Mutations in a nanobody designed against a bacterial ATP synthase subunit

The starting design was a 125-residue nanobody, modelled against the strands and an adjoining loop of a bacterial ATP synthase F1 complex delta/epsilon subunit N-terminal domain-containing protein. The structures and binding effects described here, however plausible, were computed and not measured.

Starting nanobody: QVQLVESGGGSVQAGGSLRLSCAASGKISSLYIMGWFRQAPGKEREGVAALRPVIGYTYYADSVKGRFTVSLDNAKNTVYLQMNSLKPEDTALYYCAARDSYSSKPLLSDEYDYWGQGTQVTVSA

Target: MKKFKFELVGIEKNYLEEEIEALICETDLGEISILANHHPLITVVKKGEIKIKKNGEIQKILLPFDSILEVKENKARILTMFPI

A model of the two together, with the target as the first chain:
Amino acid sequence: MKKFKFELVGIEKNYLEEEIEALICETDLGEISILANHHPLITVVKKGEIKIKKNGEIQKILLPFDSILEVKENKARILTMFPI
Amino acid sequence: QVQLVESGGGSVQAGGSLRLSCAASGKISSLYIMGWFRQAPGKEREGVAALRPVIGYTYYADSVKGRFTVSLDNAKNTVYLQMNSLKPEDTALYYCAARDSYSSKPLLSDEYDYWGQGTQVTVSA
């Protein structure tokens, strides 16, 4: 399975950095799935449960705030605006 | 300063189950990672399981994957390690540990600053 770098980043610190196969999250326009080599994208991601696929297994992650998803250059980065 | 208190250790037969608890003195949500470690006599301390409390992300050593589950109860400010299908080789002193800053390697003991005193788990054949 092709992989890409996933980062969950806050204002002052990283929460998570992983190599993953898929990112599934909710936007204002509905659910989206990001796979390796996805075309560039910037969108708002709703707070709540998101999913990642790593090593063939799905893991659920709590996104505590509405955030910005940036996809480019085989990397997906979720930027949360609030410290926890 | 974070204080951690483990409980729930004991003796069981192979194939049995135990649930370990780790109560924290401060809000668990302010910790970046919490982990379970174990040390058998004559061996190095090894990471067993960990989680990132804010986002619920979990990590497991290969030797326990599918048998052990780490979980969080925010209301009780407690992290659990559910250990199923126990084997004699799981016999060890189990420690809870925590860190209040980022770590990319949550199963390495050197990454942790706060440690409990440990609880003994013994699995007989």
């Amino acid at each position: 399975m092709k992989k890409f770098k996933f980062e969950l980043v806050g204002i002052e610190k990283n929460y998570l950095e992983e190599e993953i196969e898929a990112l599934i999250c909710e936007t204002d326009l509905g659910e989206i799935s990001i796979l390796a080599n996805h075309h560039p994208l910037i969108t708002v991601v709703k707070k709540g449960e998101i999913k990642i696929k790593k090593n063939g297994e799905i893991q659920k992650i709590l996104l505590p705030f509405d955030s910005i998803l940036e996809v480019k250059e085989n990397k997906a980065r979720i930027l949360t605006m609030f410290p926890i | 300063q974070v204080q951690l208190v483990e409980s729930g250790g004991g003796s069981v037969q192979a194939g049995g189950s135990l649930r370990l608890s780790c109560a924290a003195s401060g809000k668990i949500s302010s910790l970046y990672i919490m982990g379970w470690f174990r040390q058998a006599p004559g061996k190095e301390r090894e990471g067993v399981a960990a989680l990132r409390p804010v986002i619920g992300y979990t990590y497991y050593a290969d030797s326990v994957k599918g048998r052990f589950t780490v979980s969080l109860d925010n209301a009780k400010n407690t992290v659990y390690l559910q250990m199923n299908s126990l084997k004699p080789e799981d016999t060890a002193l189990y420690y809870c540990a925590a860190r209040d800053s980022y770590s990319s390697k949550p199963l390495l003991s050197d990454e942790y600053d706060y440690w409990g005193q440990g609880t003994q788990v013994t699995v007989s054949a």

Numbering is sequential along each chain and follows no antibody scheme. Of the nanobody's three binding loops, CDR2 supplied most of the interface. Its I55 and Y57 covered a hydrophobic patch formed by target L8, L16, I52 and I61, while V54 rested on target I84. Binder R52, T58 and Y59 made hydrogen bonds to the target's Y15 backbone, Q59 and E18, respectively. In CDR1, Y32 was hydrogen-bonded to target K13, and in CDR3, Y102 lay against target N14 and Y15.

Step 1. Mutating Y to F at position 102 was predicted to stabilize the complex greatly. The tyrosine had lain against target N14 and Y15, whereas the phenylalanine met N14, L16 and E17. Binder V54 and I55 now contacted target Y15, and I55 lost a backbone hydrogen bond to target L62. Removing the hydroxyl, which is costly to bury without a partner, probably let the ring settle along the strand. This became the best design so far.

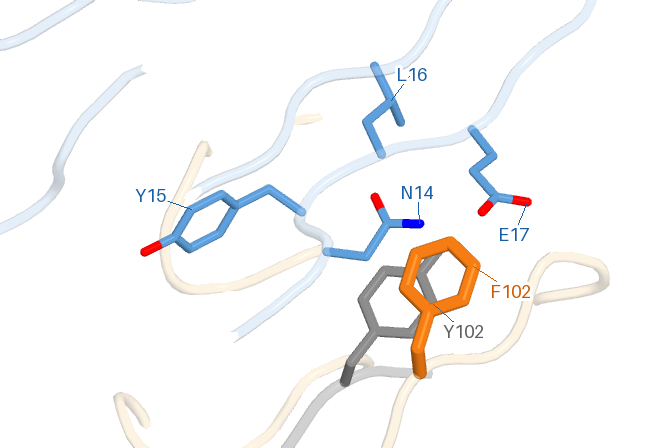
Y to F at position 102, with the old side chain in gray, the new one in orange and target N14, Y15, L16 and E17 in blue. Only one of the repeated predictions is pictured each time, with dashes for its possible hydrogen bonds; a bond that most other predictions lack is treated as absent in the text.

Step 2. With G to N at position 56, in CDR2, computed binding went down sharply. A faint contact with target Q59 gave way to one with K60. Binder I55 regained its backbone bond to target L62, but Y59 stopped packing against target E18, and K65 lost a salt bridge to target E57. Replacing the flexible glycine may have reshaped the loop unfavorably in this sequence. Glycine was retained.

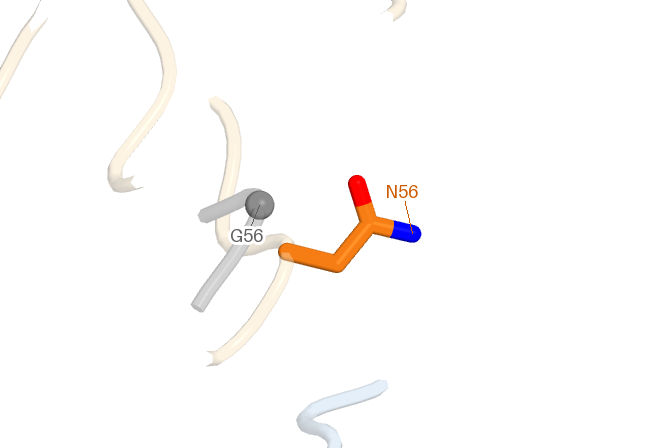
G to N at position 56, with no target residue near enough to draw.

Step 3. Y to Q at position 32, V to I at position 54 and S to T at position 104 together improved the modelled interface. Q32 only grazed target K13 and N14, giving up the tyrosine's packing on K13, and I54 kept the valine's contacts with target Y15 and F82. T104 reached target E17, where serine had made no lasting contact, and binder F102 added target Y15. The slightly larger side chains at 54 and 104 may have filled space better, although no mutation was isolated. All three were carried forward.

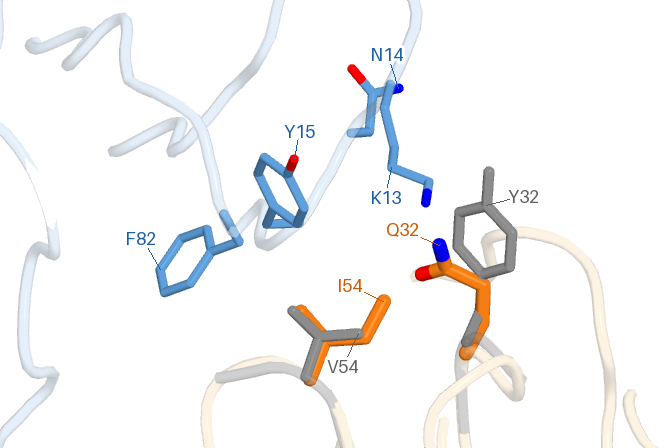
V to I at position 54 and Y to Q at position 32, with target K13, N14, Y15 and F82.

Step 4. G to N at position 56, now made in the updated design, was predicted to destabilize the complex severely. The asparagine brushed target K60 and L62 in place of Q59. Hydrogen bonds formed from binder I55 and Q32 to the target backbone, yet I54 and I55 left target F82, and Y59 again lost its packing against target E18. The added bonds apparently did not repay the lost packing, and the mutation was dropped.

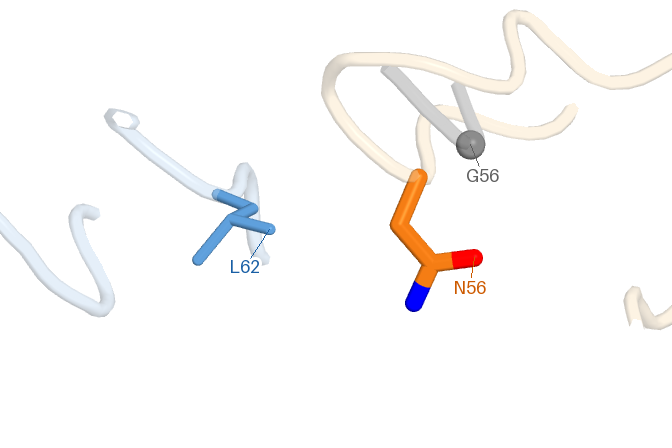
G to N at position 56, beside target L62.

Step 5. After Y to G at position 59, computed binding fell steeply. The tyrosine had both leaned on target E18 and hydrogen-bonded to it, and the glycine variant could not be placed reliably on the target. A ring that presents a donor to this carboxylate therefore seemed an important anchor, though added backbone flexibility may also have hurt. Y59 stayed.

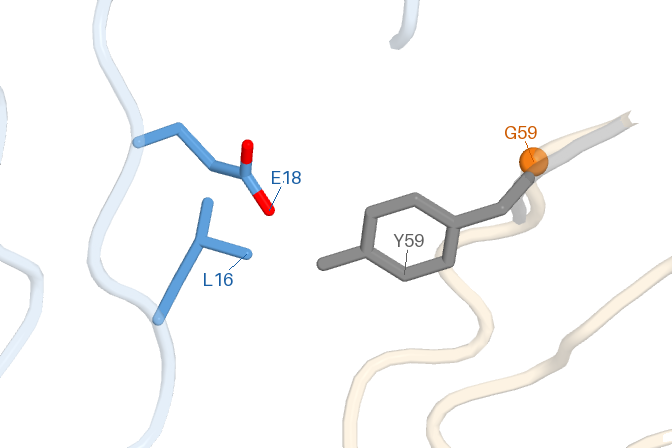
Y to G at position 59, overlaid on the earlier design's pose, with target L16 and E18.

Step 6. The variant with I to L at position 33, in CDR1, was predicted to bind more tightly. Neither side chain made a persistent contact with the target, but neighboring Q32 gained a hydrogen bond to the backbone of target N14. The benefit was probably indirect, with the differently branched leucine adjusting how the loop sat. L33 joined the best design so far.

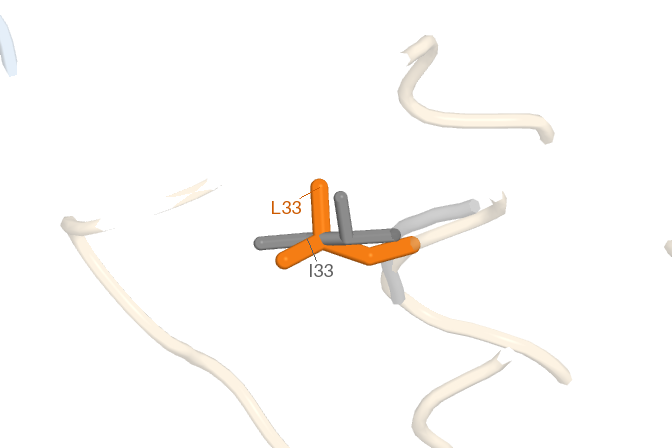
I to L at position 33, with no target residue within drawing range.

Step 7. Combining G to R at position 56, Y to V at position 57 and F to M at position 102 made the modelled interface deteriorate badly. No dependable pose emerged. Y57 had spanned target L16, E18, I52, Q59 and I61, and F102 had covered target N14 through E17. Losing both broad rings was a likely cause, although the bulky arginine could have contributed. None was kept.

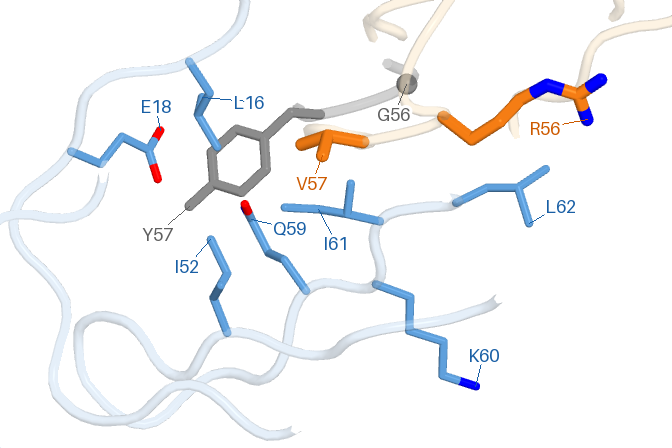
Y to V at position 57 and G to R at position 56, with target L16, E18, I52 and Q59 through L62.

Step 8. K to R at position 27, Y to M at position 59 and F to W at position 102 gave a design predicted to bind far more weakly. R27 lost the lysine's marginal contact with target I84, and M59 no longer engaged target E18. W102 covered the same residues as phenylalanine, but binder T104 came away from target E17. The missing E18 bond echoed step 5, so the tryptophan could not be judged separately. The set was discarded.

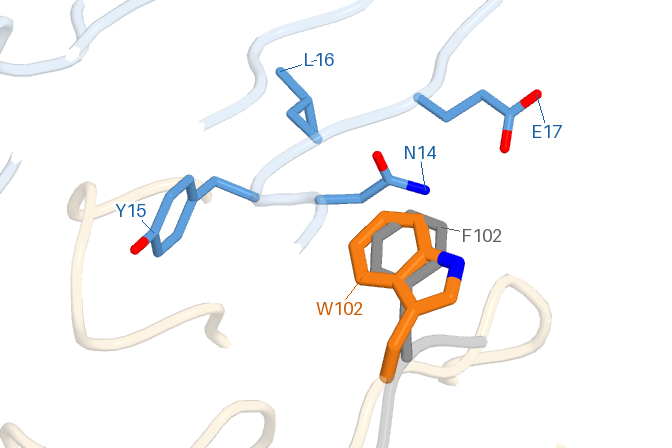
F to W at position 102, with target N14, Y15, L16 and E17.

Step 9. With G to N at position 56, Y to F at position 57 and S to P at position 109, computed binding went up. N56 skimmed target Q59 as glycine had, F57 kept all the tyrosine's partners, and position 109 stayed clear of the target. Binder I55 lost target L8. These contacts did not explain the gain. Phenylalanine may have suited the hydrophobic patch, or proline may have stiffened CDR3. All three were carried forward, including an asparagine that had twice been harmful alone.

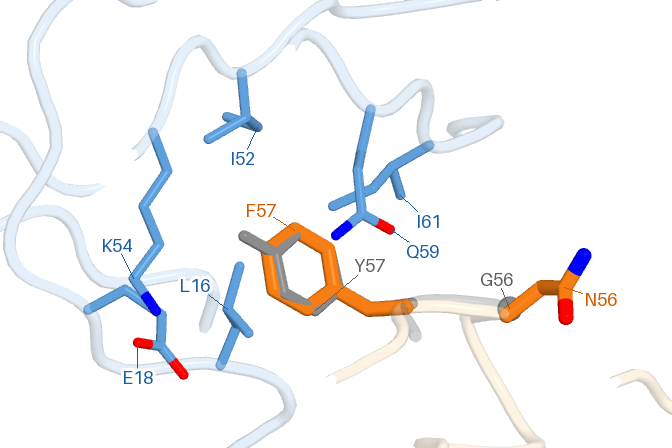
Y to F at position 57 and G to N at position 56, with target L16, E18, I52, K54, Q59 and I61.

Step 10. Reverting Q to Y at position 32 was predicted to destabilize the complex. The hydrogen bond to the backbone of target N14 disappeared, leaving the ring only loosely against K13 and N14, and binder F57 lost contact with target E18. The slender, flexible amide seemed better able to reach that backbone, and Q32 remained.

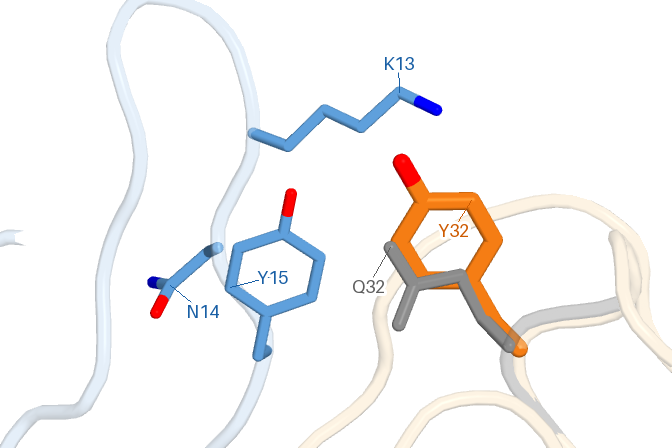
Q to Y at position 32, with target K13, N14 and Y15.

Step 11. Computed binding dropped heavily after I to V at position 54, F to Y at position 57 and F to L at position 102. The variant had no trustworthy pose and was set aside. Because V54 and Y57 had both appeared in earlier, well-placed designs, suspicion fell on leucine, which lacks the flat face that F102 laid along target N14 through E17.

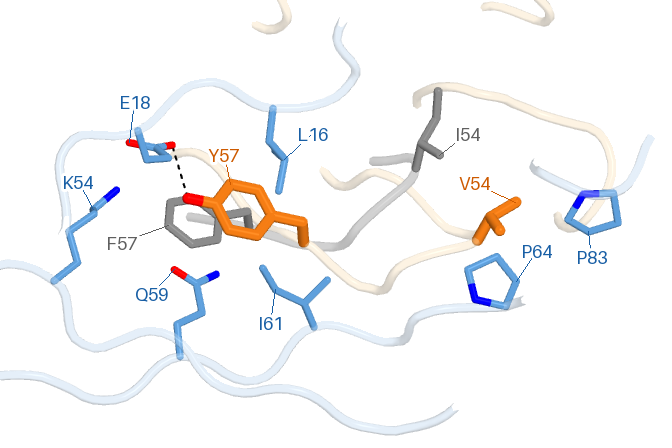
F to Y at position 57 and I to V at position 54, with target residues including L16, E18, Q59 and I61.

Step 12. F to Y at position 57, F to L at position 102 and K to V at position 105 were predicted to destabilize the complex greatly. Again the nanobody found no settled placement, and none was adopted. K105 had made no steady target contact, which pointed toward the mutations shared with step 11. Besides the lost ring at 102, these restored the pairing of N56 with Y57 that had fared poorly in steps 2 and 4.

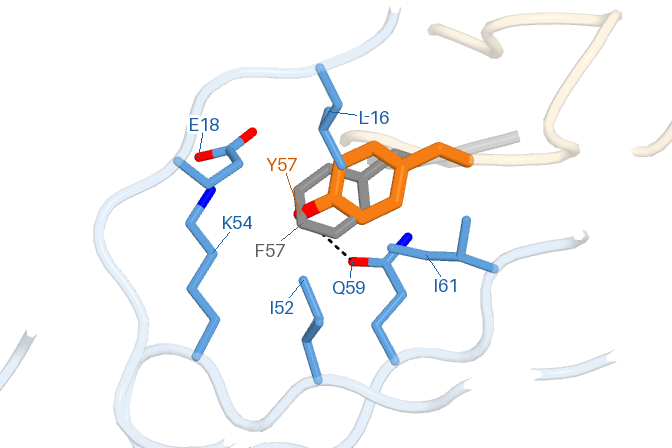
F to Y at position 57, with target L16, E18, I52, K54, Q59 and I61.

Step 13. On changing R to K at position 52, the modelled interface deteriorated markedly. Arginine had lightly touched target Y15, L16 and E18, and lysine reached only Y15 and L16. So small a contact change hardly explained the effect. Since the charge was conserved, arginine's greater reach or flat guanidinium group may have mattered. R52 was retained.

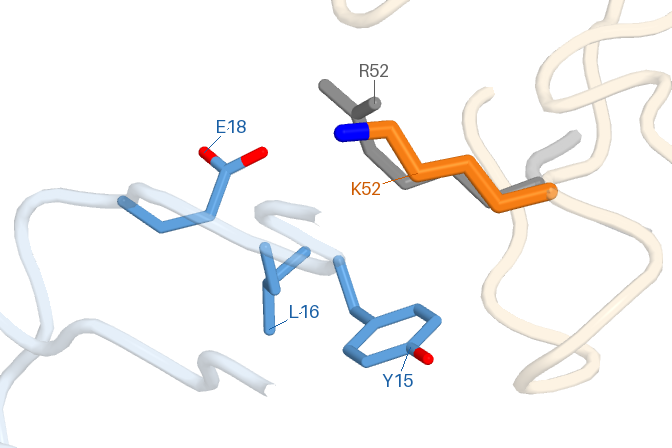
R to K at position 52, with target Y15, L16 and E18.

Step 14. A variant carrying I to L at position 54, T to I at position 58 and Y to N at position 59 was predicted to bind more weakly. L54 held target Y15 but lost I84. I58 preserved the backbone bond to target Q59 but, lacking a hydroxyl, lost the side-chain bond. N59 still hydrogen-bonded to target E18, without the ring's packing. These partial losses plausibly added up, and the variant was dropped.

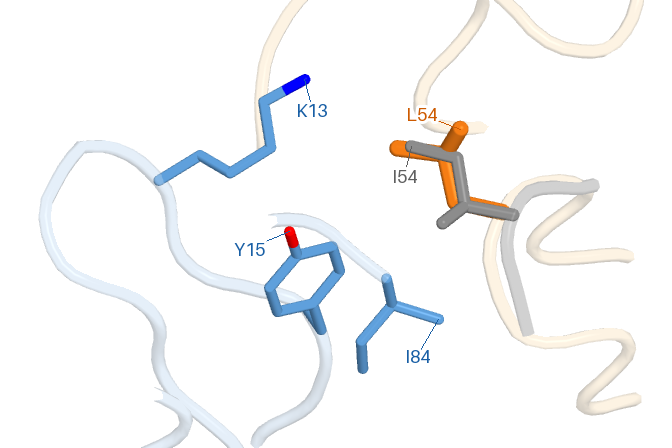
I to L at position 54, with target K13, Y15 and I84.

Step 15. Q to Y at position 32, T to N at position 58 and F to V at position 102 sent computed binding far down. No credible pose remained from which to read new contacts. Y32 had already been unfavorable alone, and valine was probably too small to replace the ring along target N14 through E17. The best design so far was unchanged.

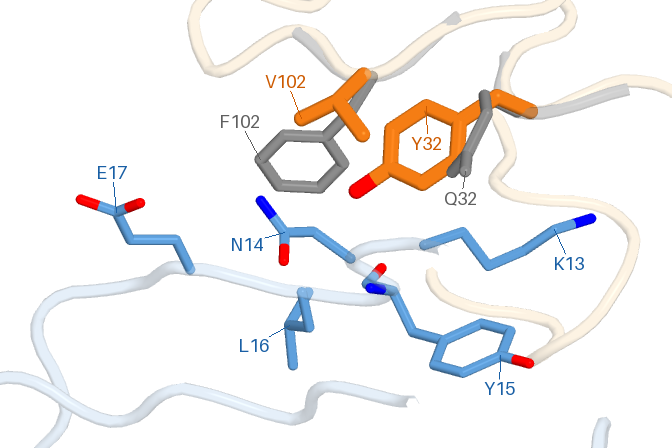
F to V at position 102 and Q to Y at position 32, overlaid on the earlier design's pose, with target K13 through E17.

Step 16. With R to Y at position 52, F to H at position 57 and Y to N at position 59, the modelled interface deteriorated severely. The nanobody shifted, Y52 settled on target L16, and both H57 and N59 hydrogen-bonded to target E18. However, position 57 lost target I52 and Q59, binder I54 and I55 left target Y15, and Q32 lost its bond to target N14. Polar contacts seemed a poor exchange for broad packing, and none of the mutations was kept.

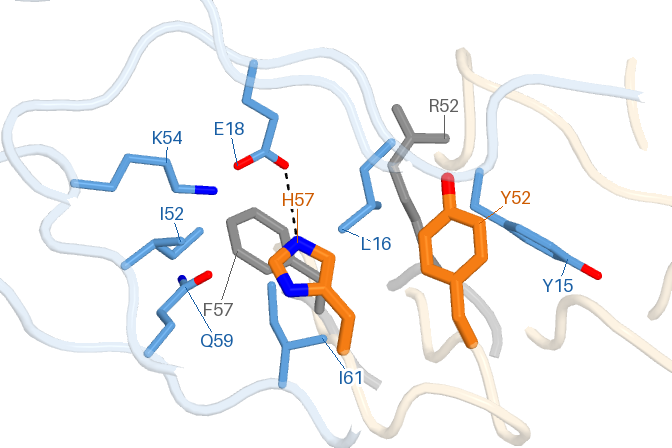
F to H at position 57 and R to Y at position 52, with target residues including Y15, L16, E18 and I61.

Step 17. R to Y at position 52, made alone, was predicted to destabilize the complex. The nanobody adopted a different pose, with Y52 against target I68, L79 and M81, away from the arginine's partners Y15, L16 and E18. Together with step 13, this suggested that arginine helped to set the original orientation, and it was kept.

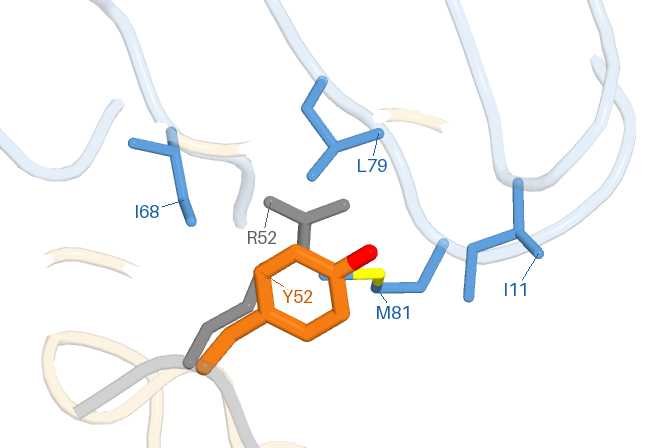
R to Y at position 52, with the old binder overlaid on the new pose and target I11, I68, L79 and M81.

Step 18. The design with R to N at position 52, Y to F at position 59 and F to L at position 102 was predicted to bind much more weakly. It could not be positioned with confidence and was discarded. It lacked both the positive charge near target E18 and the hydroxyl bonded to it, as well as the ring at 102. Any of these losses could have been responsible.

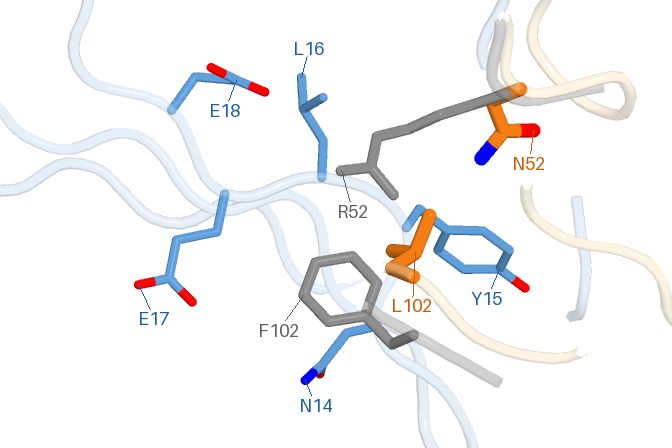
F to L at position 102 and R to N at position 52, overlaid on the earlier design's pose, with target N14 through E18.

The best design overall came from step 9. It carried Q32, L33, I54, N56, F57, F102, T104 and P109, had a confidently modelled interface, and was predicted to bind far more tightly than the starting nanobody.

Final nanobody: QVQLVESGGGSVQAGGSLRLSCAASGKISSLQLMGWFRQAPGKEREGVAALRPIINFTYYADSVKGRFTVSLDNAKNTVYLQMNSLKPEDTALYYCAARDSFSTKPLLPDEYDYWGQGTQVTVSA

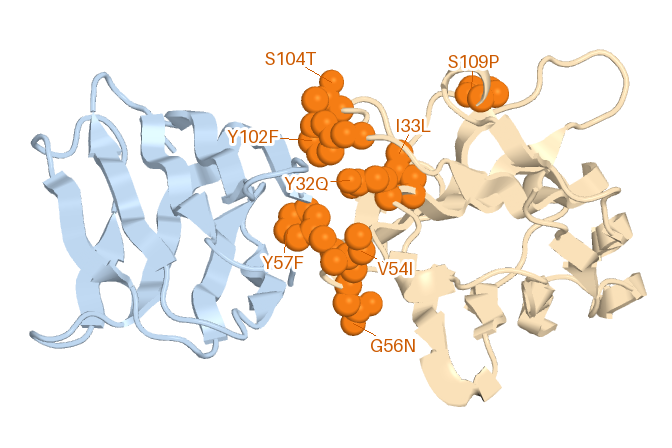
The final complex, with the target in pale blue, the binder in pale orange and side chains that differ from the start as orange spheres.

For this target, the predictions favored broad nonpolar packing supported by well-placed hydrogen bonds. The packing came from phenylalanine at 102 along target N14 through E17, an aromatic ring at 57 over target L16, I52 and I61, and isoleucines at 54 and 55 around target Y15. The preferred polar partners were tyrosine at 59 for target E18, threonine at 58 for target Q59, and glutamine at 32 for the target N14 backbone. Leucine at 33 and arginine at 52 were favored despite little or no direct contact. The predictions disfavored replacing binder R52 or Y59 and pairing N56 with Y57. They also went against every design with a non-aromatic residue at 102, although such residues were tried only alongside other mutations, and against designs that gained hydrogen bonds at the expense of packing.